# Minibinder design against a bacterial methylated-DNA--protein-cysteine methyltransferase

The target was a bacterial methylated-DNA--protein-cysteine methyltransferase, a repair protein that transfers a methyl group from damaged DNA to one of its own cysteines.

Target sequence: MFFCYYDSPVGRLLVGGEQKLEFIHFPKGKSAILPAPDWINETQPFSDVLFQLDRYFSKTLIRFSLDYSLGGTPFQRRVWQTLAKVPYGTTVSYGELARQIGNPKAARAVGMANAKNPIPIIIPCHRVIGKDGSLTGFGGGLDVKQQLLALEGRDLSVV

The starting design was a minibinder of 92 residues: QLGEVLDAEEVADELEALAEEYERASKLDPAEREAYAKDLAEVLAQLVGNPAAHRQLDAAGRDLRDHVLEVLRRDFPDAYREFLRLRRRYVQ

Structure prediction before any mutation:
């Protein structure tokens, strides 16, 4: 397992994977982890990931183009792959995402999969909101979700 | 944690959605089929382990719940065992 840290406006991200990018973890909250003792601290395997993150946070990249590996179950991957297509600066409801995966009544199951997204930011789980505008169901904490949405909204409003 | 207590109609809708996902799972190769069903066991444990939602289901909703549980028990035995293990967290 390779990993590195990336200092971002939303905190120090833990970036990792065996052969490809597999996960990003925020520094705080229930999703926070420490690398295992046998993990190798190497930045080079993630150079493209870090470059695109730099461009995303500087508001010069609106779509990630990265090779990554998704674990999880077939249902989770179906949710995450559909989620990856939600455009920069837009949001969808959990119900609309459920509709897009072909099971319109599965909003709760979709929300649980969204919260378990292994590669946040790149797979834009922060772009999914409740139909009432609530920001629940994000594994990185409400503050991070608000910051990511604000970053994308200000970019869209710049003339 | 999903944040809100679902009413009986919402729980019934989610149970219907899970029945559809177990149908999709039944069409996969044996190894993927069981993994798919097992992932959904956590959702099912939350839905049927919430005492307020259970008590609010009408007869049709309870029949749907019992149908989904029987499909799991009959067709996805490893996922059913995982459901029982996870369900204990909500009965405590």
């Amino acid at each position: 397992m390779f990993f590195c840290y990336y200092d971002s406006p939303v905190g120090r991200l833990l970036v990792g994977g065996e052969q490809k990018l597999e996960f990003i973890h925020f520094p705080k909250g229930k999703s926070a982890i420490l690398p295992a003792p046998d993990w190798i601290n190497e930045t080079q395997p993630f150079s493209d990931v870090l470059f695109q993150l730099d461009r995303y946070f500087s508001k010069t990249l609106i779509r990630f183009s990265l090779d990554y590996s998704l674990g999880g179950t077939p249902f989770q991957r179906r949710v995450w792959q559909t989620l990856a297509k939600v455009p920069y600066g837009t949001t969808v409801s959990y119900g609309e995402l459920a509709r897009q995966i072909g099971n319109p009544k599965a909003a709760r199951a979709v929300g649980m999969a969204n919260a378990k997204n292994p590669i946040p930011i790149i797979i834009p789980c922060h772009r999914v909101i409740g139909k009432d505008g609530s920001l629940t169901g994000f594994g990185g904490g409400l503050d991070v979700k608000q910051q990511l949405l604000a970053l994308e909204g200000r970019d869209l409003s710049v003339v | 944690q999903l944040g809100e207590v679902l009413d009986a109609e919402e729980v019934a809708d989610e149970l219907e959605a899970l029945a559809e996902e177990y149908e999709r799972a039944s069409k996969l190769d044996p190894a993927e089929r069981e993994a798919y069903a097992k992932d959904l066991a956590e959702v099912l444990a939350q839905l049927v382990g919430n005492p307020a939602a259970h008590r609010q289901l009408d007869a049709a909703g309870r029949d749907l719940r019992d149908h989904v549980l029987e499909v799991l028990r009959r067709d996805f035995p490893d996922a059913y065992r995982e459901f029982l293990r996870l369900r204990r967290r909500y009965v405590q």

The site had two main parts. One was the target's loop residue T73 and the helical stretch P74, F75, Q76, R77 and R78. The other ran from loop residues G102, N103, K105 and A106 into a helix bearing A107, R108, A109, M112 and K116. The binder met this surface with its N-terminal loop and first two helices.

All structures and effects on binding described here were computed, and none was measured. Each design was made from the running best, initially the starting design, and compared with it.

## A17G

The complex between the target and the A17G variant was predicted to be tighter than that of the running best. In the binder's first helix, A17 had rested against target K105 and A106, while its backbone made a hydrogen bond to target N103. Glycine kept the hydrogen bond and gave up the side-chain contacts. Elsewhere, binder V43 gained contact with target R108, and binder E14 lost contact with target A106.

Glycine usually costs a helix some stability, but removing the methyl group may have let this helix settle more comfortably against the target loop. A17G was carried forward.

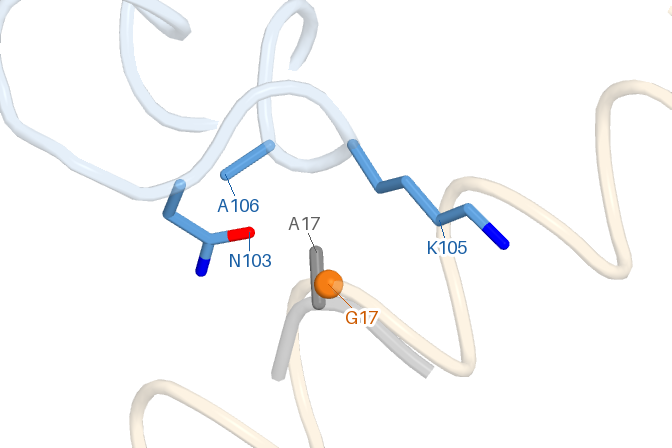
A17G is shown beside target N103, K105 and A106, with the old side chain in gray, the new one in orange and the target's residues in blue. These views use one predicted model apiece and draw its polar contacts as dashes; a bond that most other predictions lack is treated as absent in the text.

## E10D/E20D

Predicted affinity for the target decreased following E10D/E20D, with the running best as reference. Both mutations shortened an acidic side chain in the first helix without changing its charge. Binder E10 had formed a salt bridge with target K131, whereas D10 found no lasting partner. Binder E20 had lain against target N103, which D20 only grazed.

Lost reach was a plausible cause, as was aspartate's poorer fit to a helix, but the cost could not be divided between the two mutations. Neither was kept.

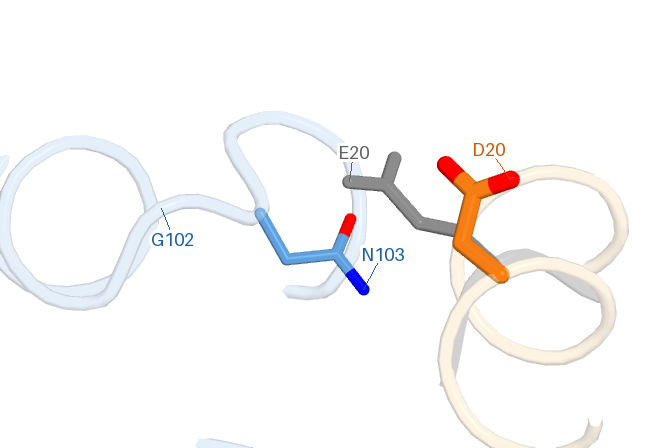
E20D is shown with target G102 and N103.

## L6E/A35E

Under L6E/A35E, the modelled interface with the target became stronger. Binder L6, in the first helix, had leaned on target R108, and E6 made no persistent contact with the target. In the second helix, binder position 35 only brushed target T73, whether it held alanine or glutamate. Binder L28 also lost its contact with target P74.

These contacts did not explain the gain. Extra negative charge may have suited a site rich in lysine and arginine, although neither mutation was tested alone. Both joined A17G in the running best.

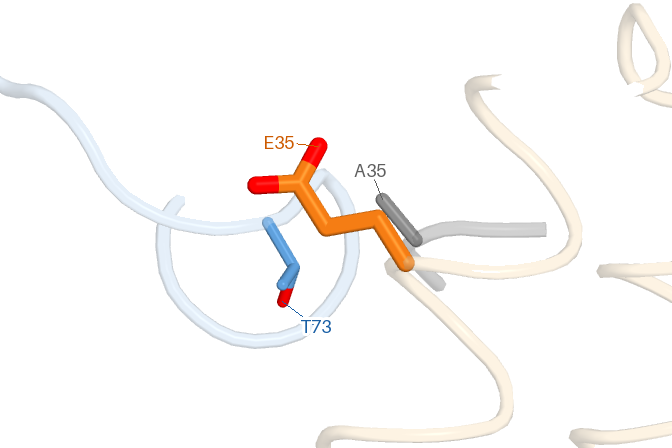
A35E is shown with target T73.

## Q46A

In predicted binding, Q46A against the running best gave a large advantage to the running best. Binder Q46, in the second helix, had by this stage formed a hydrogen bond with target R108. Alanine had no steady contact with the target at all.

A glutamine amide can reach out and accept a hydrogen bond from arginine, which a methyl group cannot do. Losing that polar reach probably accounted for much of the drop, and Q46 was retained.

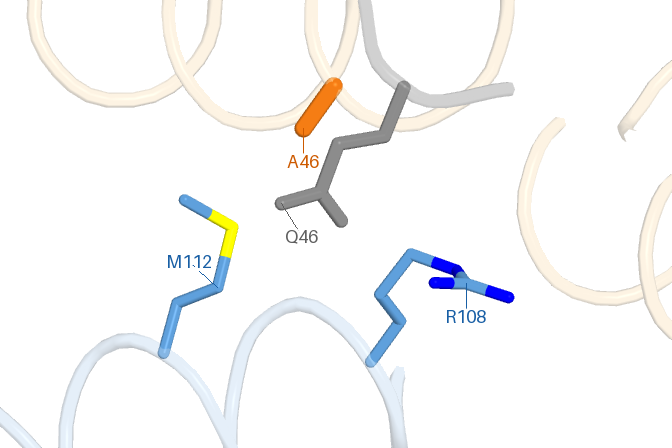
Q46A is shown with target R108 and M112.

## L2K

The L2K variant was expected to bind the target less tightly than the running best. Binder L2, in the N-terminal loop, had nestled against target M112, while lysine formed no stable contact.

Leucine is a natural partner for the nonpolar side chain of methionine. Lysine probably preferred to remain in water, and its positive charge may also have been unwelcome near target R108. The mutation was dropped.

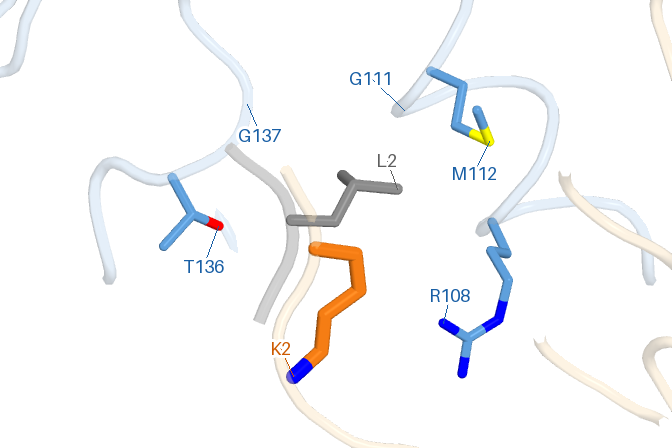
L2K is shown with target R108, G111, M112, T136 and G137.

## E42R

The complex between the target and the E42R variant was computed to be much weaker than that of the running best. Binder E42, in the second helix, had done two jobs, lying against target M112 and forming a salt bridge with target K116. Arginine lost the bridge and scarcely reached M112. Binder Q46 picked up a contact with that methionine, which was evidently too little to compensate.

The charge reversal likely turned attraction to target K116 into repulsion, adding to the cost of the lost packing. E42 stayed in place.

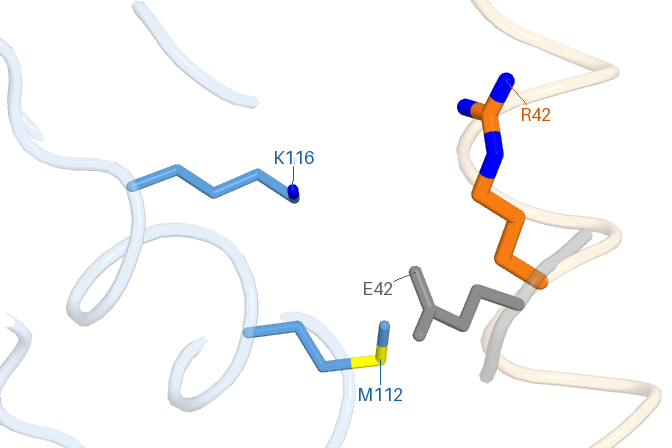
E42R is shown with target M112 and K116.

## D39E

Relative to the running best, computed affinity fell following D39E. Binder D39, in the second helix, had been in close contact with target T73 and Q76 and had hydrogen bonded to both. The longer glutamate still touched both, kept the bond to Q76 and gained a salt bridge with target K116, but it lost the bond to T73.

A new salt bridge therefore did not guarantee a better prediction. The shorter, less flexible aspartate may have placed its carboxylate more precisely among these polar side chains. D39E was not carried forward.

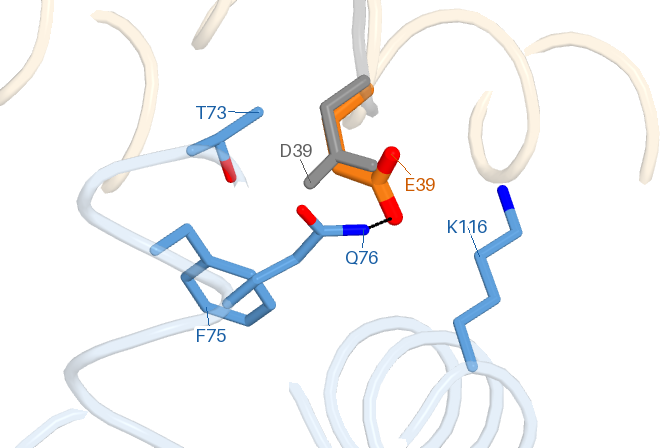
D39E is shown with target T73, F75, Q76 and K116.

## E42L

Under E42L, the interface was predicted to become weaker than in the running best. Leucine preserved the contact that binder E42 had made with target M112, but it could not form the salt bridge with target K116.

The two mutations at this position suggested that packing and charge both mattered. Leucine kept the packing and carried a moderate penalty, while arginine lost most of the packing, reversed the charge and carried a large one. The running best kept its glutamate.

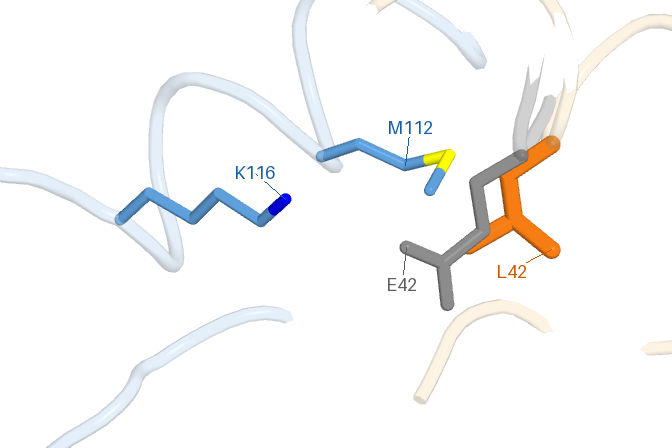
E42L is shown with target M112 and K116.

## Q1V

Between Q1V and the running best, the predicted advantage in binding went to the running best. Q1, at the tip of the binder's N-terminal loop, had only skimmed target T136 and G137, and valine retained just a faint contact with T136. Farther away, binder R24 lost its hydrogen bond to the backbone of target G102.

The marginal contacts at position 1 offered little explanation, though the distant loss hinted at a small shift in how the binder sat. Q1V was set aside.

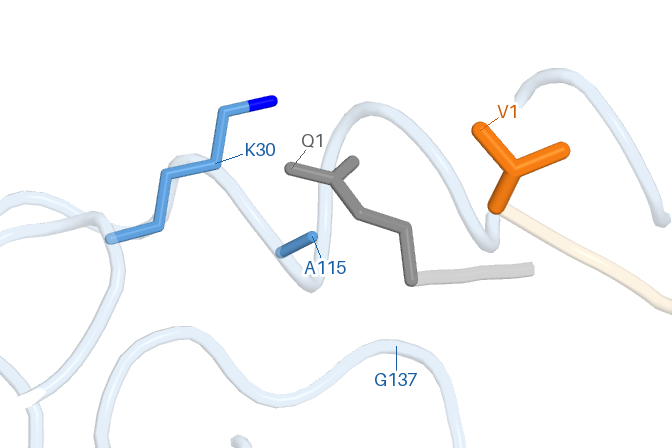
Q1V is shown with target K30, A115 and G137.

## L2W/E16Y

The L2W/E16Y variant was expected to bind far less tightly than the running best. Binder L2 had been in contact with target M112, and binder E16, in the first helix, had lain along target K105 and formed a salt bridge with it. The variant could not be placed on the target with confidence, so its contacts could not be read.

Tryptophan may have been too bulky for the space leucine occupied, and tyrosine removed a charge that complemented target K105. Either or both could have been responsible, and both were discarded.

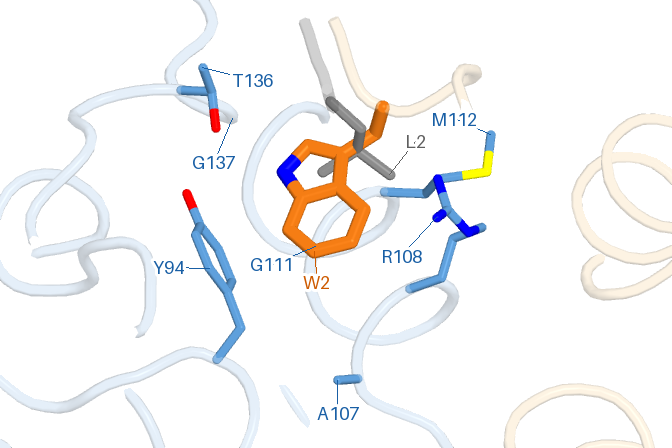
L2W is shown with target residues including Y94, R108, M112 and T136.

## E16P

The modelled complex between the target and the E16P variant was far weaker than that of the running best. Proline lost the salt bridge from binder E16 to target K105 and hardly touched that lysine. The losses spread along the first helix, where binder E14 came away from target R108, binder E20 left target N103, and binder R24 lost its bond to the backbone of target G102.

Proline lacks the backbone NH needed within a helix. The breadth of the damage suggested a distorted helix on top of the missing charge. The mutation was not kept.

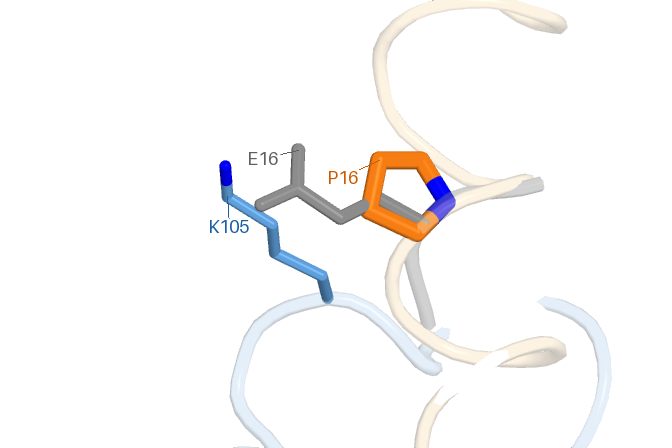
E16P is shown with target K105.

## Y36E

Predicted affinity for the target increased following Y36E, again with the running best as reference. Binder Y36, in the second helix, had rested on target P74 and F75 and hydrogen bonded to target R78. Glutamate stayed against P74 and F75 but exchanged the R78 bond for hydrogen bonds to target T73 and the backbone of F75. Binder L28 regained contact with target P74, while binder D39 gave up its bond to T73.

Target F75 lay at the start of a helix, where backbone NH groups lack their usual partners and negative charge is often favorable. The carboxylate plausibly capped this helix end while the rest of the side chain preserved the packing. Y36E was added to the running best.

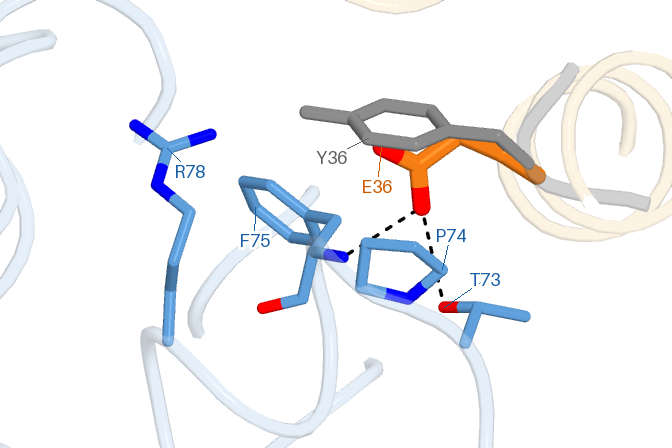
Y36E is shown with target T73, P74, F75 and R78.

## R24S/E36K

Under R24S/E36K, the computed interface became much weaker. Binder R24, in the first helix, had lain against target R78 despite their like charges and had hydrogen bonded to the backbone of target G102. Binder E36 had held its new position against target T73, P74 and F75. No reliable binding arrangement emerged for the variant.

Serine was probably too short to replace the arginine, and lysine could not accept a hydrogen bond from the target backbone as glutamate could. Their separate effects remained unknown, and neither was carried forward.

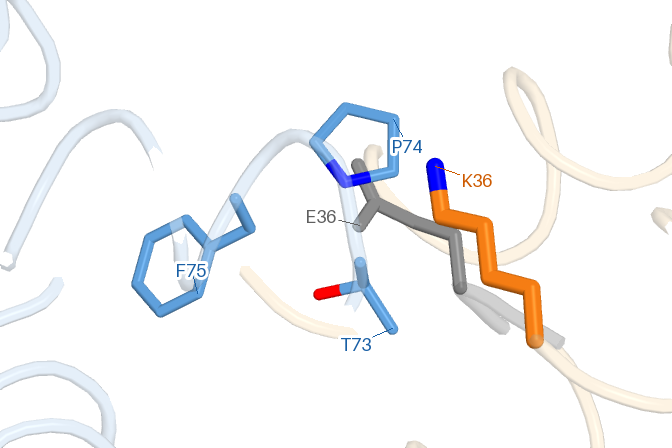
E36K is shown with target T73, P74 and F75.

## G17R

For G17R against the running best, predicted binding favored the running best by a wide margin. Binder G17 had hydrogen bonded to target N103 through its backbone. With arginine there, the position of the binder on the target became uncertain.

Since even alanine had fared worse than glycine, there was probably little room at this spot. Arginine also brought positive charge toward target K105 and R108. G17 was retained.

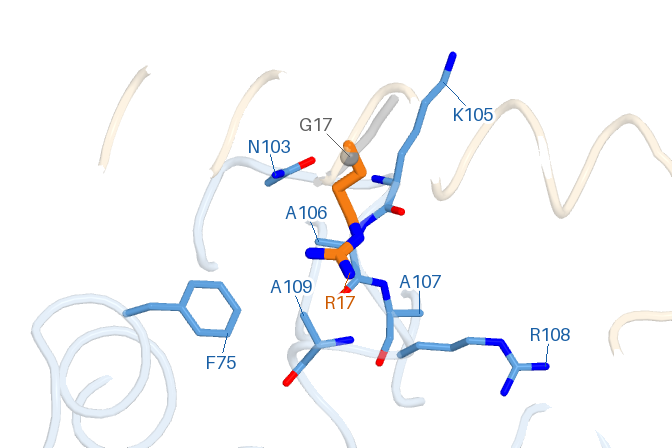
The G17R variant is laid onto the earlier design's pose, with target residues including F75, N103, K105, A106 and R108.

## E20I

The E20I variant was expected to bind the target about as well as the running best. Isoleucine lay against target N103, as binder E20 had done, while elsewhere binder D13 lost its salt bridge with target K105.

The tie suggested that position 20 needed enough side chain to reach target N103 more than it needed a charge. This agreed with the faint contact made by aspartate, though that mutation had been paired with E10D. The running best was unchanged.

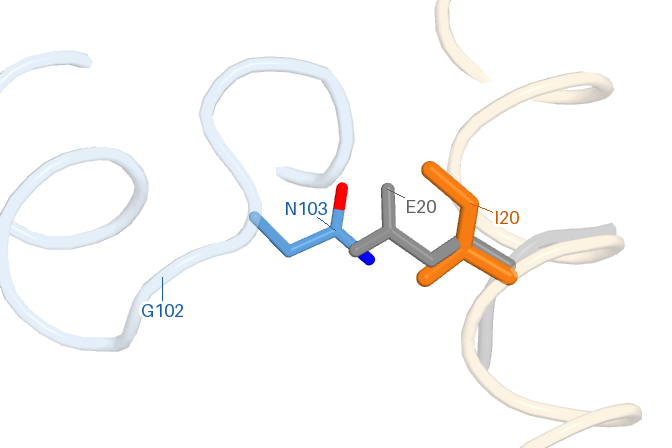
E20I is shown with target G102 and N103.

## D39K

The complex between the target and the D39K variant was predicted to be much weaker than that of the running best. In that design, binder D39 touched target T73 and Q76, hydrogen bonded to Q76 and had acquired a salt bridge with target K116. The lysine variant yielded no trustworthy placement on the target.

A positive charge facing target K116 was the likely problem. Together with D39E, this suggested that extra length was unhelpful here and that reversing the charge as well was far more costly. D39 was kept.

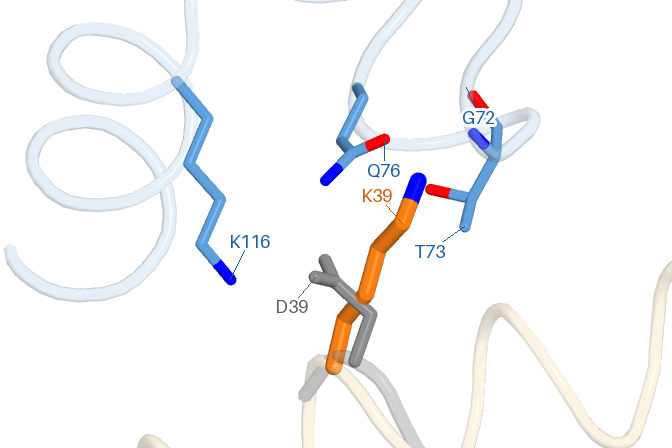
The D39K variant is laid onto the earlier design's pose, with target G72, T73, Q76 and K116.

## The overall best design

The best design carried L6E/A17G/A35E/Y36E. It was predicted to bind far better than the starting design, and its interface was modelled with confidence.

Final sequence: QLGEVEDAEEVADELEGLAEEYERASKLDPAEREEEAKDLAEVLAQLVGNPAAHRQLDAAGRDLRDHVLEVLRRDFPDAYREFLRLRRRYVQ

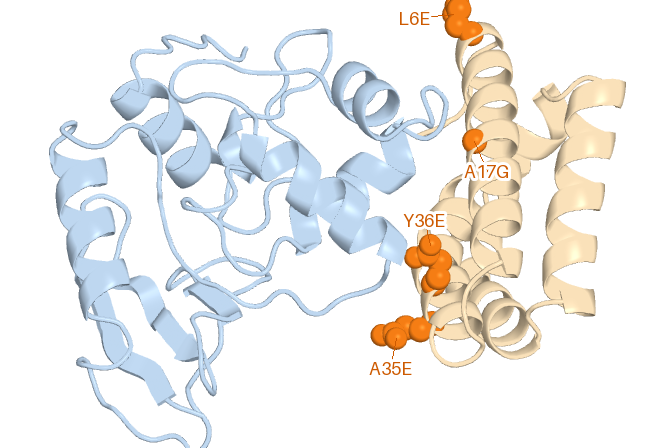
The whole final complex is shown with the target in pale blue, the binder in pale orange and the side chains that differ from the start as orange spheres.

## What the target wanted from a binder

The predictions favored an acidic binder face against this basic site. On the second helix, they favored glutamate at 36 for target T73 and the F75 backbone, aspartate at 39 for target Q76 and K116, and glutamate at 42 for target M112 and K116. Glutamine was strongly preferred to alanine at binder position 46, although it made no steady contact in the final model.

On the first helix, the predictions favored glycine at 17, against the target loop around N103, and retaining glutamate at 16 for target K105. Binder position 20 accepted glutamate or isoleucine, and the glutamates at 6 and 35 were supported only as a pair. In the binder's N-terminal loop, leucine was preferred to lysine at 2, and glutamine to valine at 1.

Other parts of the final interface were never mutated alone. Binder E10, D13, E21 and E32 formed salt bridges with target R108, K105, R78 and R77, respectively, while binder E14 and R24 bonded to the target backbone. Binder L28, L40, V43 and L47 supplied nonpolar contacts with target P74, F75, R108, A109 and M112.

The predictions disfavored positive charge at binder positions 2, 17, 39 and 42, bulk at 17, a longer side chain at 39, loss of the acid at 42 and proline in the middle of the first helix.